# A minibinder for a bacterial cysteine hydrolase family protein

The binder covers a surface made of two helical stretches and nearby loops on its target, a bacterial cysteine hydrolase family protein. One stretch presents an aspartate and two glutamines, while the other offers mostly alanines and leucines.

Target sequence: MRHEQPLFPKLALFVVDVQPSFPMPGDIVASIRDLSQQLYTVATVERHDEMVTPFERQLGWKPAVDDESLVAANRLFIKHGYLPPVAVIDHLTSLGVERVLVCGIQTDTCCLATGFMLFDAGLHPTLLKWLSVGSSLDRTATLGAKLWQHHFGRVLHHAHELAPLLAGI

Starting binder sequence: GEGERREHIRLLIEHLLARTQTRLAATEARVDATGAEDDIREAARSRAQIQLARDLLALHRDSPGVPAAELAVKYVEIVFA

Structure prediction before any mutation:
Amino acid sequence: MRHEQPLFPKLALFVVDVQPSFPMPGDIVASIRDLSQQLYTVATVERHDEMVTPFERQLGWKPAVDDESLVAANRLFIKHGYLPPVAVIDHLTSLGVERVLVCGIQTDTCCLATGFMLFDAGLHPTLLKWLSVGSSLDRTATLGAKLWQHHFGRVLHHAHELAPLLAGI
Amino acid sequence: GEGERREHIRLLIEHLLARTQTRLAATEARVDATGAEDDIREAARSRAQIQLARDLLALHRDSPGVPAAELAVKYVEIVFA
């Protein structure tokens, strides 16, 4: 059992729905894994429950019922819809996290929903655009990034932009 | 202060090195057992990251004038190498 504490408890990575049932380029998944090993990481996994969220009834499709994360995290949270569970927000707040880096799927849907909940909790949601993918309506994640910038004020477009945050600048 | 920022980056580089060494050992065991091409590529990548992390620790130690911001950029480059 590893007993190490996070090196930067004020900064956390939130990996949204990176799982086999949602296509994502393998090199992006590998990069998310690399970053998750350096920061305290939470992840969500979408598992369908039609009694909670009417994907099949209203949209004619449904997420997988038994999916799992492609990214190991310090804490994993199951969700049944667009919004992350309040428990993940409570968890991050209880740890004293001040800024949450967000990546995953999809910049204009579940990531954006996560951003609103993080913003309302004062957690400075910061999109890692190059580690995120947009929906079929926004394959380059351009719309999602614009919405993120407008609502939350912080989008990182390149890995080197992490350096000031890690250096304490 | 700058000294604190340099120490934080050093700890991150040490953490990257330690975790990558552990991951390489597990990957090499899988290569020995199965020879999977993905594991061979991951082992090679891990070896490169280890060498780069060691070089960056040496730079940190031997060049106290190199600022934390520059070390952090190099650290990020290794993470995503």

The binder has three helices, and the first and third make most of the contacts. Every structure and binding outcome here comes from prediction, and nothing has been measured. Each candidate makes replacements in the running best, initially the starting binder.

## 1. Ile9 to Tyr, Arg45 to Asn, Val76 to Asp

In the starting binder, Ile9 grazes target Leu166 and Ala167, Arg45 forms a salt bridge with target Asp34, and Val76 rests on target Ala159 and Ala163. The candidate comes out far behind in the prediction, with no reliable placement. Burying a carboxylate and losing a salt bridge could both hurt, but the effects are not separated.

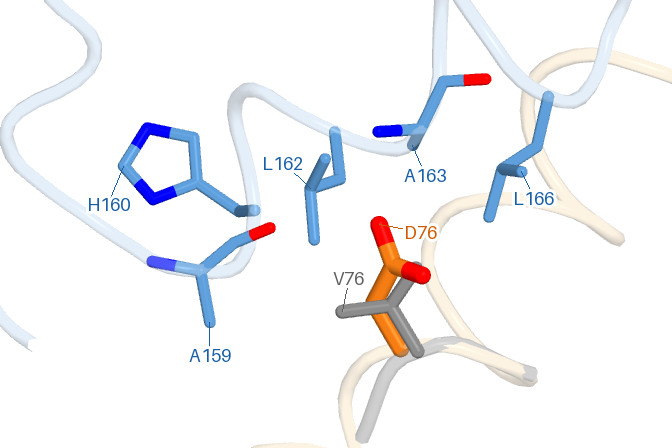
Val76 to Asp, overlaid on the earlier pose near target Ala159 and Ala163, with the old side chain gray, the new one orange and target residues blue. These views use one predicted model apiece and draw its polar contacts as dashes; a bond that most other predictions lack is treated as absent in the text.

## 2. Ile9 to Phe

Ile9, in helix 1, lightly contacts target Leu166 and Ala167. The predicted loss is large. No dependable pose emerges, suggesting that an aromatic ring is too bulky here.

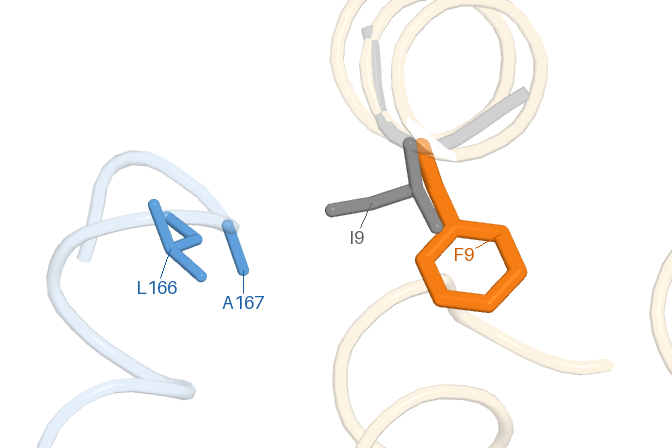
Ile9 to Phe, overlaid on the earlier pose beside target Leu166 and Ala167.

## 3. Arg5 to Phe

Arg5, early in helix 1, lies against target Ala167. This candidate underperforms badly in silico. Its placement is uncertain, and the position may prefer a flexible, charged side chain to a rigid ring.

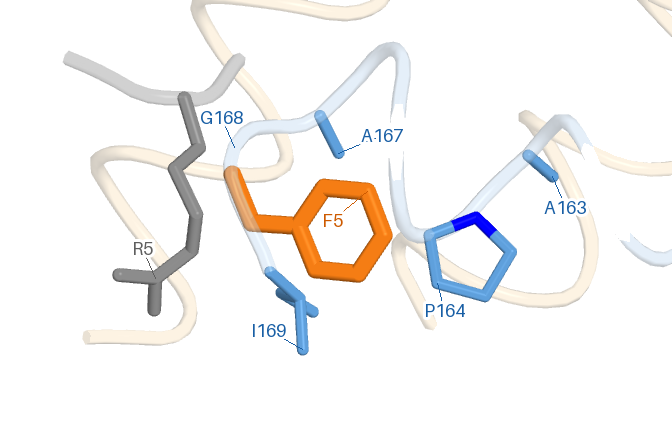
Arg5 to Phe near target Ala167, Gly168 and Ile169.

## 4. Leu11 to Phe, Arg19 to Lys, Arg45 to Met

In helix 1, Leu11 brushes target Leu7, while Arg19 lies against target Gln37, hydrogen-bonds to its backbone and sits near target Arg2. Arg45, in helix 2, pairs with target Asp34. The result is a large predicted loss, without a trustworthy pose. Removing the salt bridge may contribute, though no replacement is isolated.

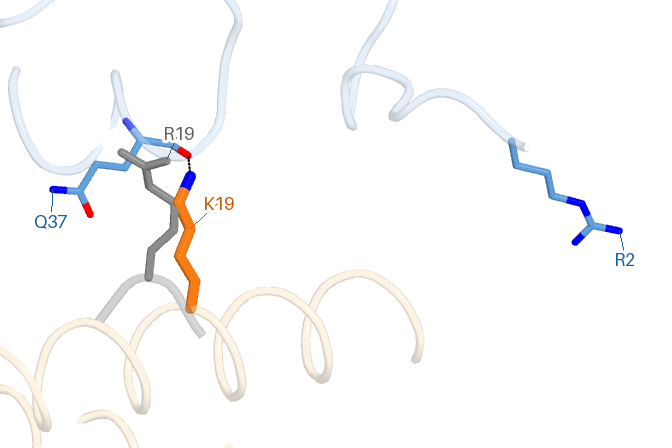
Arg19 to Lys near target Arg2 and Gln37.

## 5. Ala72 to Trp

Ala72, in helix 3, sits against target Ala163. The candidate falls far behind in the prediction and finds no clear docking position. Tryptophan probably cannot fit where the helices meet alanine to alanine.

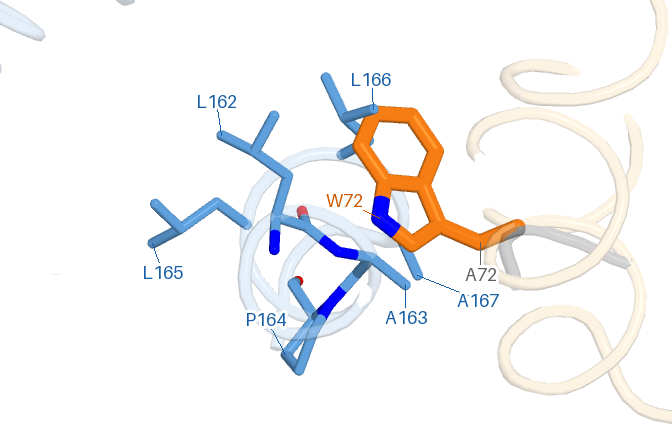
Ala72 to Trp, overlaid on the earlier pose near target Ala163, Leu166 and Ala167.

## 6. Arg19 to Thr

Arg19 contacts target Gln37 but holds its positive charge close to target Arg2. The replacement strongly outperforms in silico and becomes the running best. Thr19 hydrogen-bonds to target Gln38, while binder Leu12 loses contact with target Phe8. The gain plausibly reflects both the new bond and relief from charge repulsion, which the lysine in candidate 4 would not provide.

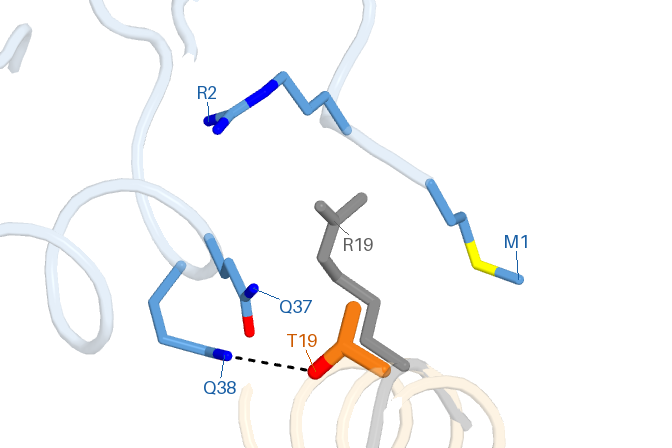
Arg19 to Thr near target Arg2, Gln37 and Gln38.

## 7. His8 to Glu, Tyr75 to Asn, Val79 to Tyr

Binder His8 lies against target Leu7 and Phe8 and hydrogen-bonds to the latter's backbone. In helix 3, Tyr75 bonds to target Gln38 and touches Leu166, while Val79 meets target Asp34 and Gln38. A large predicted loss follows, with no settled pose. Lost hydrogen bonds or crowding at position 79 could each be responsible.

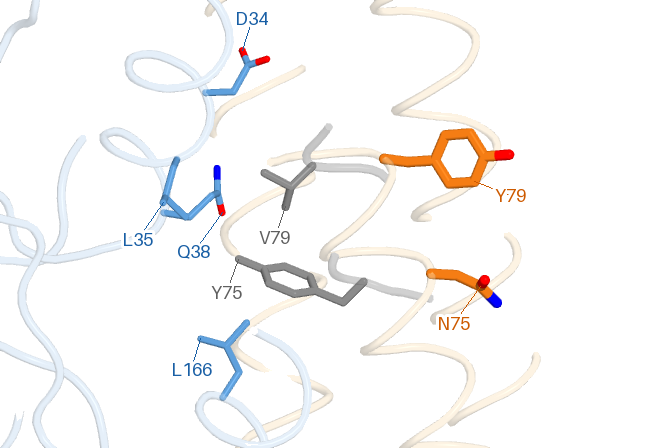
Val79 to Tyr and Tyr75 to Asn, overlaid on the earlier pose near target Asp34, Gln38 and Leu166.

## 8. His8 to Phe

His8, in helix 1, holds the target loop at Leu7 and Phe8. The candidate comes out far behind in the prediction. The new ring still touches target Phe8 but cannot bond to its backbone, and neighboring contacts shift. Histidine's polar nitrogen seems to matter more than ring shape alone.

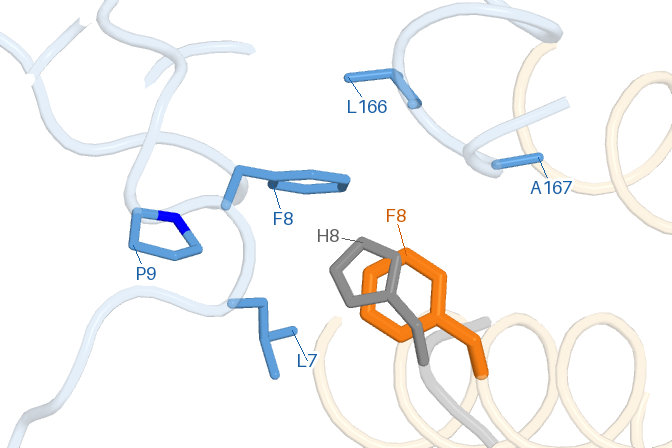
His8 to Phe beside target Leu7, Phe8 and Pro9.

## 9. Arg23 to Pro

Arg23, in helix 1, hydrogen-bonds to target Gln37. In silico, the replacement underperforms by a wide margin. Pro23 makes no lasting target contact and probably distorts the helix, outweighing some added packing elsewhere.

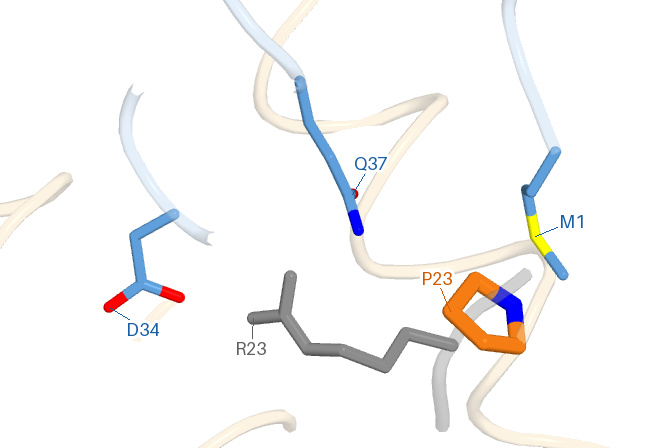
Arg23 to Pro near target Asp34 and Gln37.

## 10. Ile9 to Met, Ala69 to Phe, Val76 to Trp

Ile9 rests on target Ala167, Ala69 skims target Ala167 and Ile169, and Val76 nestles among target Ala159, Leu162 and Ala163. The prediction shows a large loss and no reliable arrangement. Added bulk on helix 3 may force the surfaces apart, though the blame cannot be assigned.

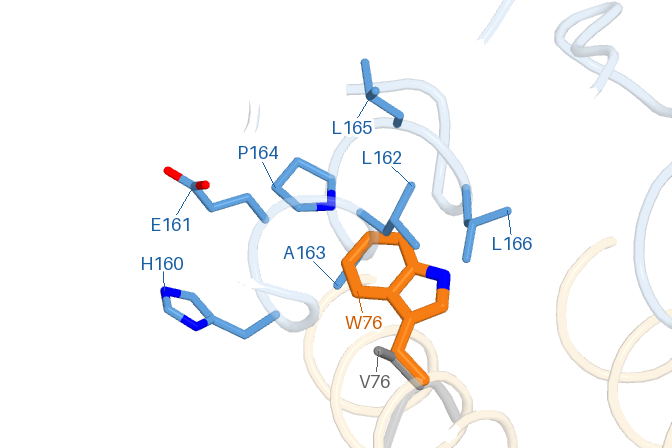
Val76 to Trp, overlaid on the earlier pose near target Leu162, Ala163 and Leu166.

## 11. His8 to Leu, Ile9 to Val, Leu12 to Met

Along helix 1, His8 bonds to the target loop, Ile9 meets target Ala167, and Leu12 meets target Leu166. This candidate comes out behind in the prediction. Leu8 now contacts target Ala167, which Val9 scarcely reaches, and Met12 spans target Leu7, Phe8 and Leu166. The extra packing apparently fails to offset the missing histidine bond.

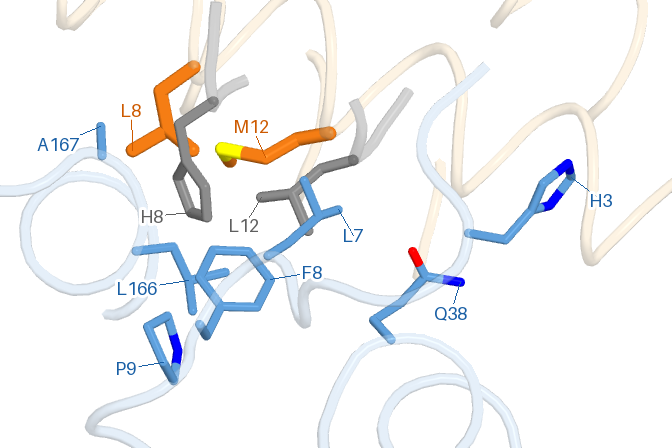
Leu12 to Met and His8 to Leu near target Leu7, Phe8, Leu166 and Ala167.

## 12. Arg5 to Lys, Ile9 to Val, Leu12 to Met

Arg5 and Ile9 both lean on target Ala167, and Leu12 on target Leu166. The prediction is essentially level, so the running best stays. Lys5 bonds to the backbone of target Gly168, Val9 loosens its contact, and Met12 adds target Phe8. Comparison with candidate 11 hints that keeping His8 matters, although position 5 also differs.

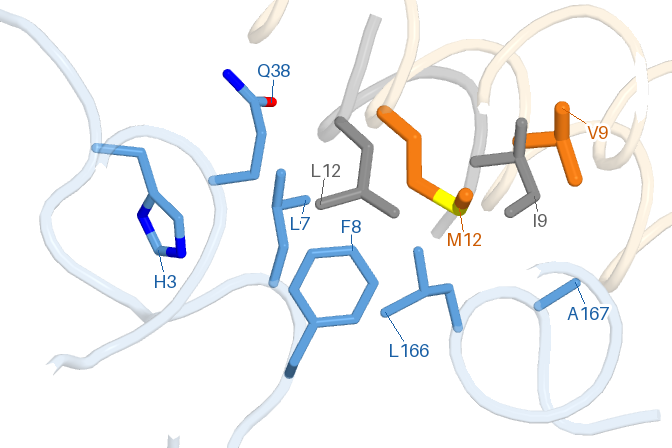
Leu12 to Met and Ile9 to Val near target Phe8, Leu166 and Ala167.

## 13. Ser46 to Phe

Ser46, in helix 2, has no consistent target partner. The candidate roughly ties in silico and is not kept. Phe46 only grazes target Asp34, so it probably lies too far out to matter much.

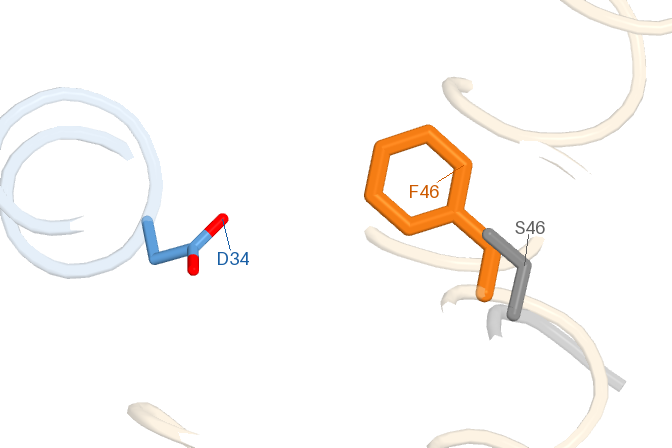
Ser46 to Phe near target Asp34.

## 14. Val73 to Thr

Val73, in helix 3, touches target Ala163. Neither a gain nor a loss is predicted, and valine stays. Thr73 makes lighter contact, but its similar branched shape seems sufficient.

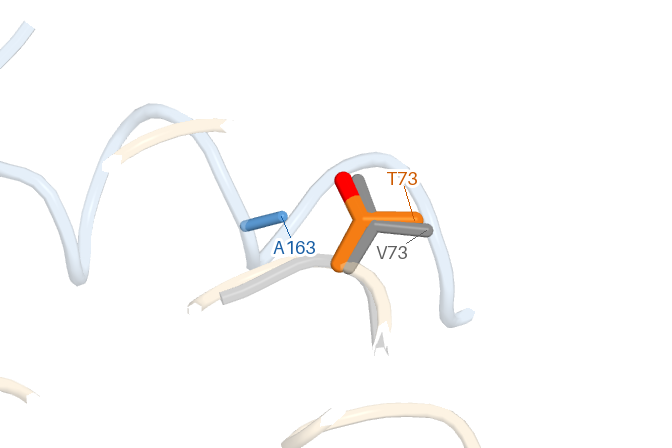
Val73 to Thr beside target Ala163.

## 15. Arg5 to Lys, His8 to Met, Leu12 to Met

Arg5 contacts target Ala167, His8 holds the target loop, and Leu12 contacts target Leu166. Together the replacements bring a large predicted loss. Lys5 hardly reaches target Ala167, Met8 touches target Leu7 without a backbone bond, and Met12 spreads onto the loop. Since candidate 12 tolerates Lys5 and Met12, losing His8 is the likeliest cause.

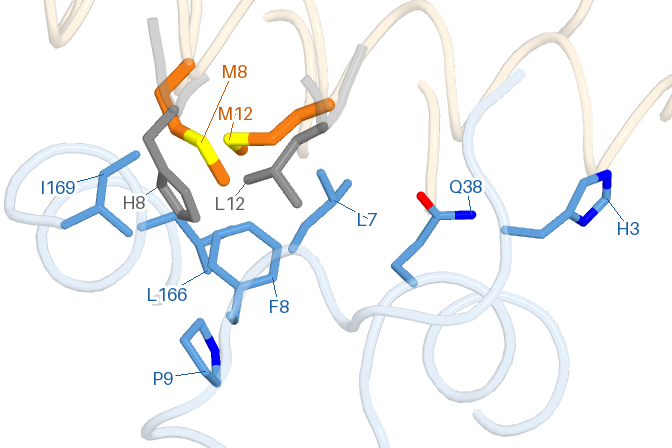
Leu12 to Met and His8 to Met near target Leu7, Phe8 and Leu166.

## 16. Arg23 to Phe

Arg23 donates a hydrogen bond to target Gln37. The candidate underperforms in silico. Phe23 merely brushes that glutamine, and a nonpolar ring likely suits this polar patch poorly.

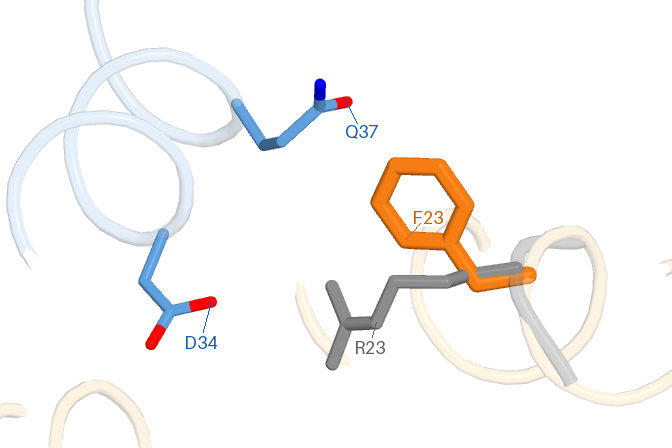
Arg23 to Phe near target Asp34 and Gln37.

## 17. Leu12 to Met, Ser46 to Phe, Gln49 to Lys

Leu12 rests on target Leu166, while Ser46 and Gln49, in helix 2, have no regular target contact. The candidate comes out ahead in the prediction, and all three replacements are kept. Lys49 forms a salt bridge with target Asp34, which Phe46 just skims, and Met12 reaches target Phe8 as well as Leu166. Binder His8 gains a bond to the backbone of target Leu7, while binder Arg23 trades its bond to target Gln37 for packing. Met12 and Phe46 each appear in earlier level candidates, so the new salt bridge is a plausible cause, but Lys49 is never tested alone.

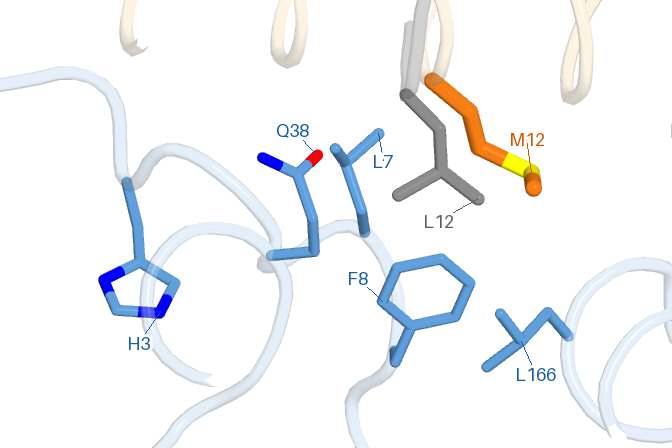
Leu12 to Met near target Leu7, Phe8 and Leu166.

## The best design and what the target favors

Candidate 17 is the best overall, far ahead of the start in the prediction. It carries Leu12 to Met, Arg19 to Thr, Ser46 to Phe and Gln49 to Lys.

Final binder sequence: GEGERREHIRLMIEHLLATTQTRLAATEARVDATGAEDDIREAARFRAKIQLARDLLALHRDSPGVPAAELAVKYVEIVFA

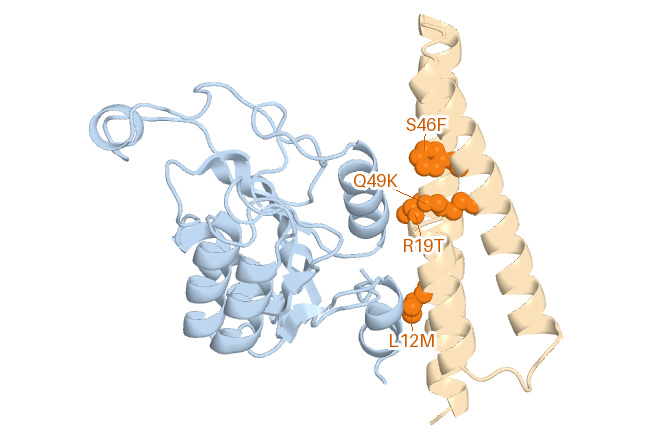
The final complex, with the target pale blue, the binder pale orange and side chains that differ from the start as orange spheres.

On helix 1, the predictions favor histidine at position 8 to bond with the target loop's backbone, aliphatic side chains at 9 and 12, and a short, neutral threonine at 19 facing target Gln38. They also favor positive charge around target Asp34, which pairs with binder Arg23, Arg45 and Lys49 in the final model.

On helix 3, the modelled interface uses compact residues at 72, 73 and 76 against target Ala163, with Tyr75 and Val79 beside target Gln38. Binder Phe80, never varied, fills a largely hydrophobic patch that includes target Leu35, Trp130, Leu131 and Leu162.

The predictions argue against aromatic replacements at binder positions 5, 9 and 72, giving up His8, arginine at 19 near target Arg2, and proline or phenylalanine at 23. Charge or bulk at 76 also looks unfavorable, although that evidence comes only from combined replacements.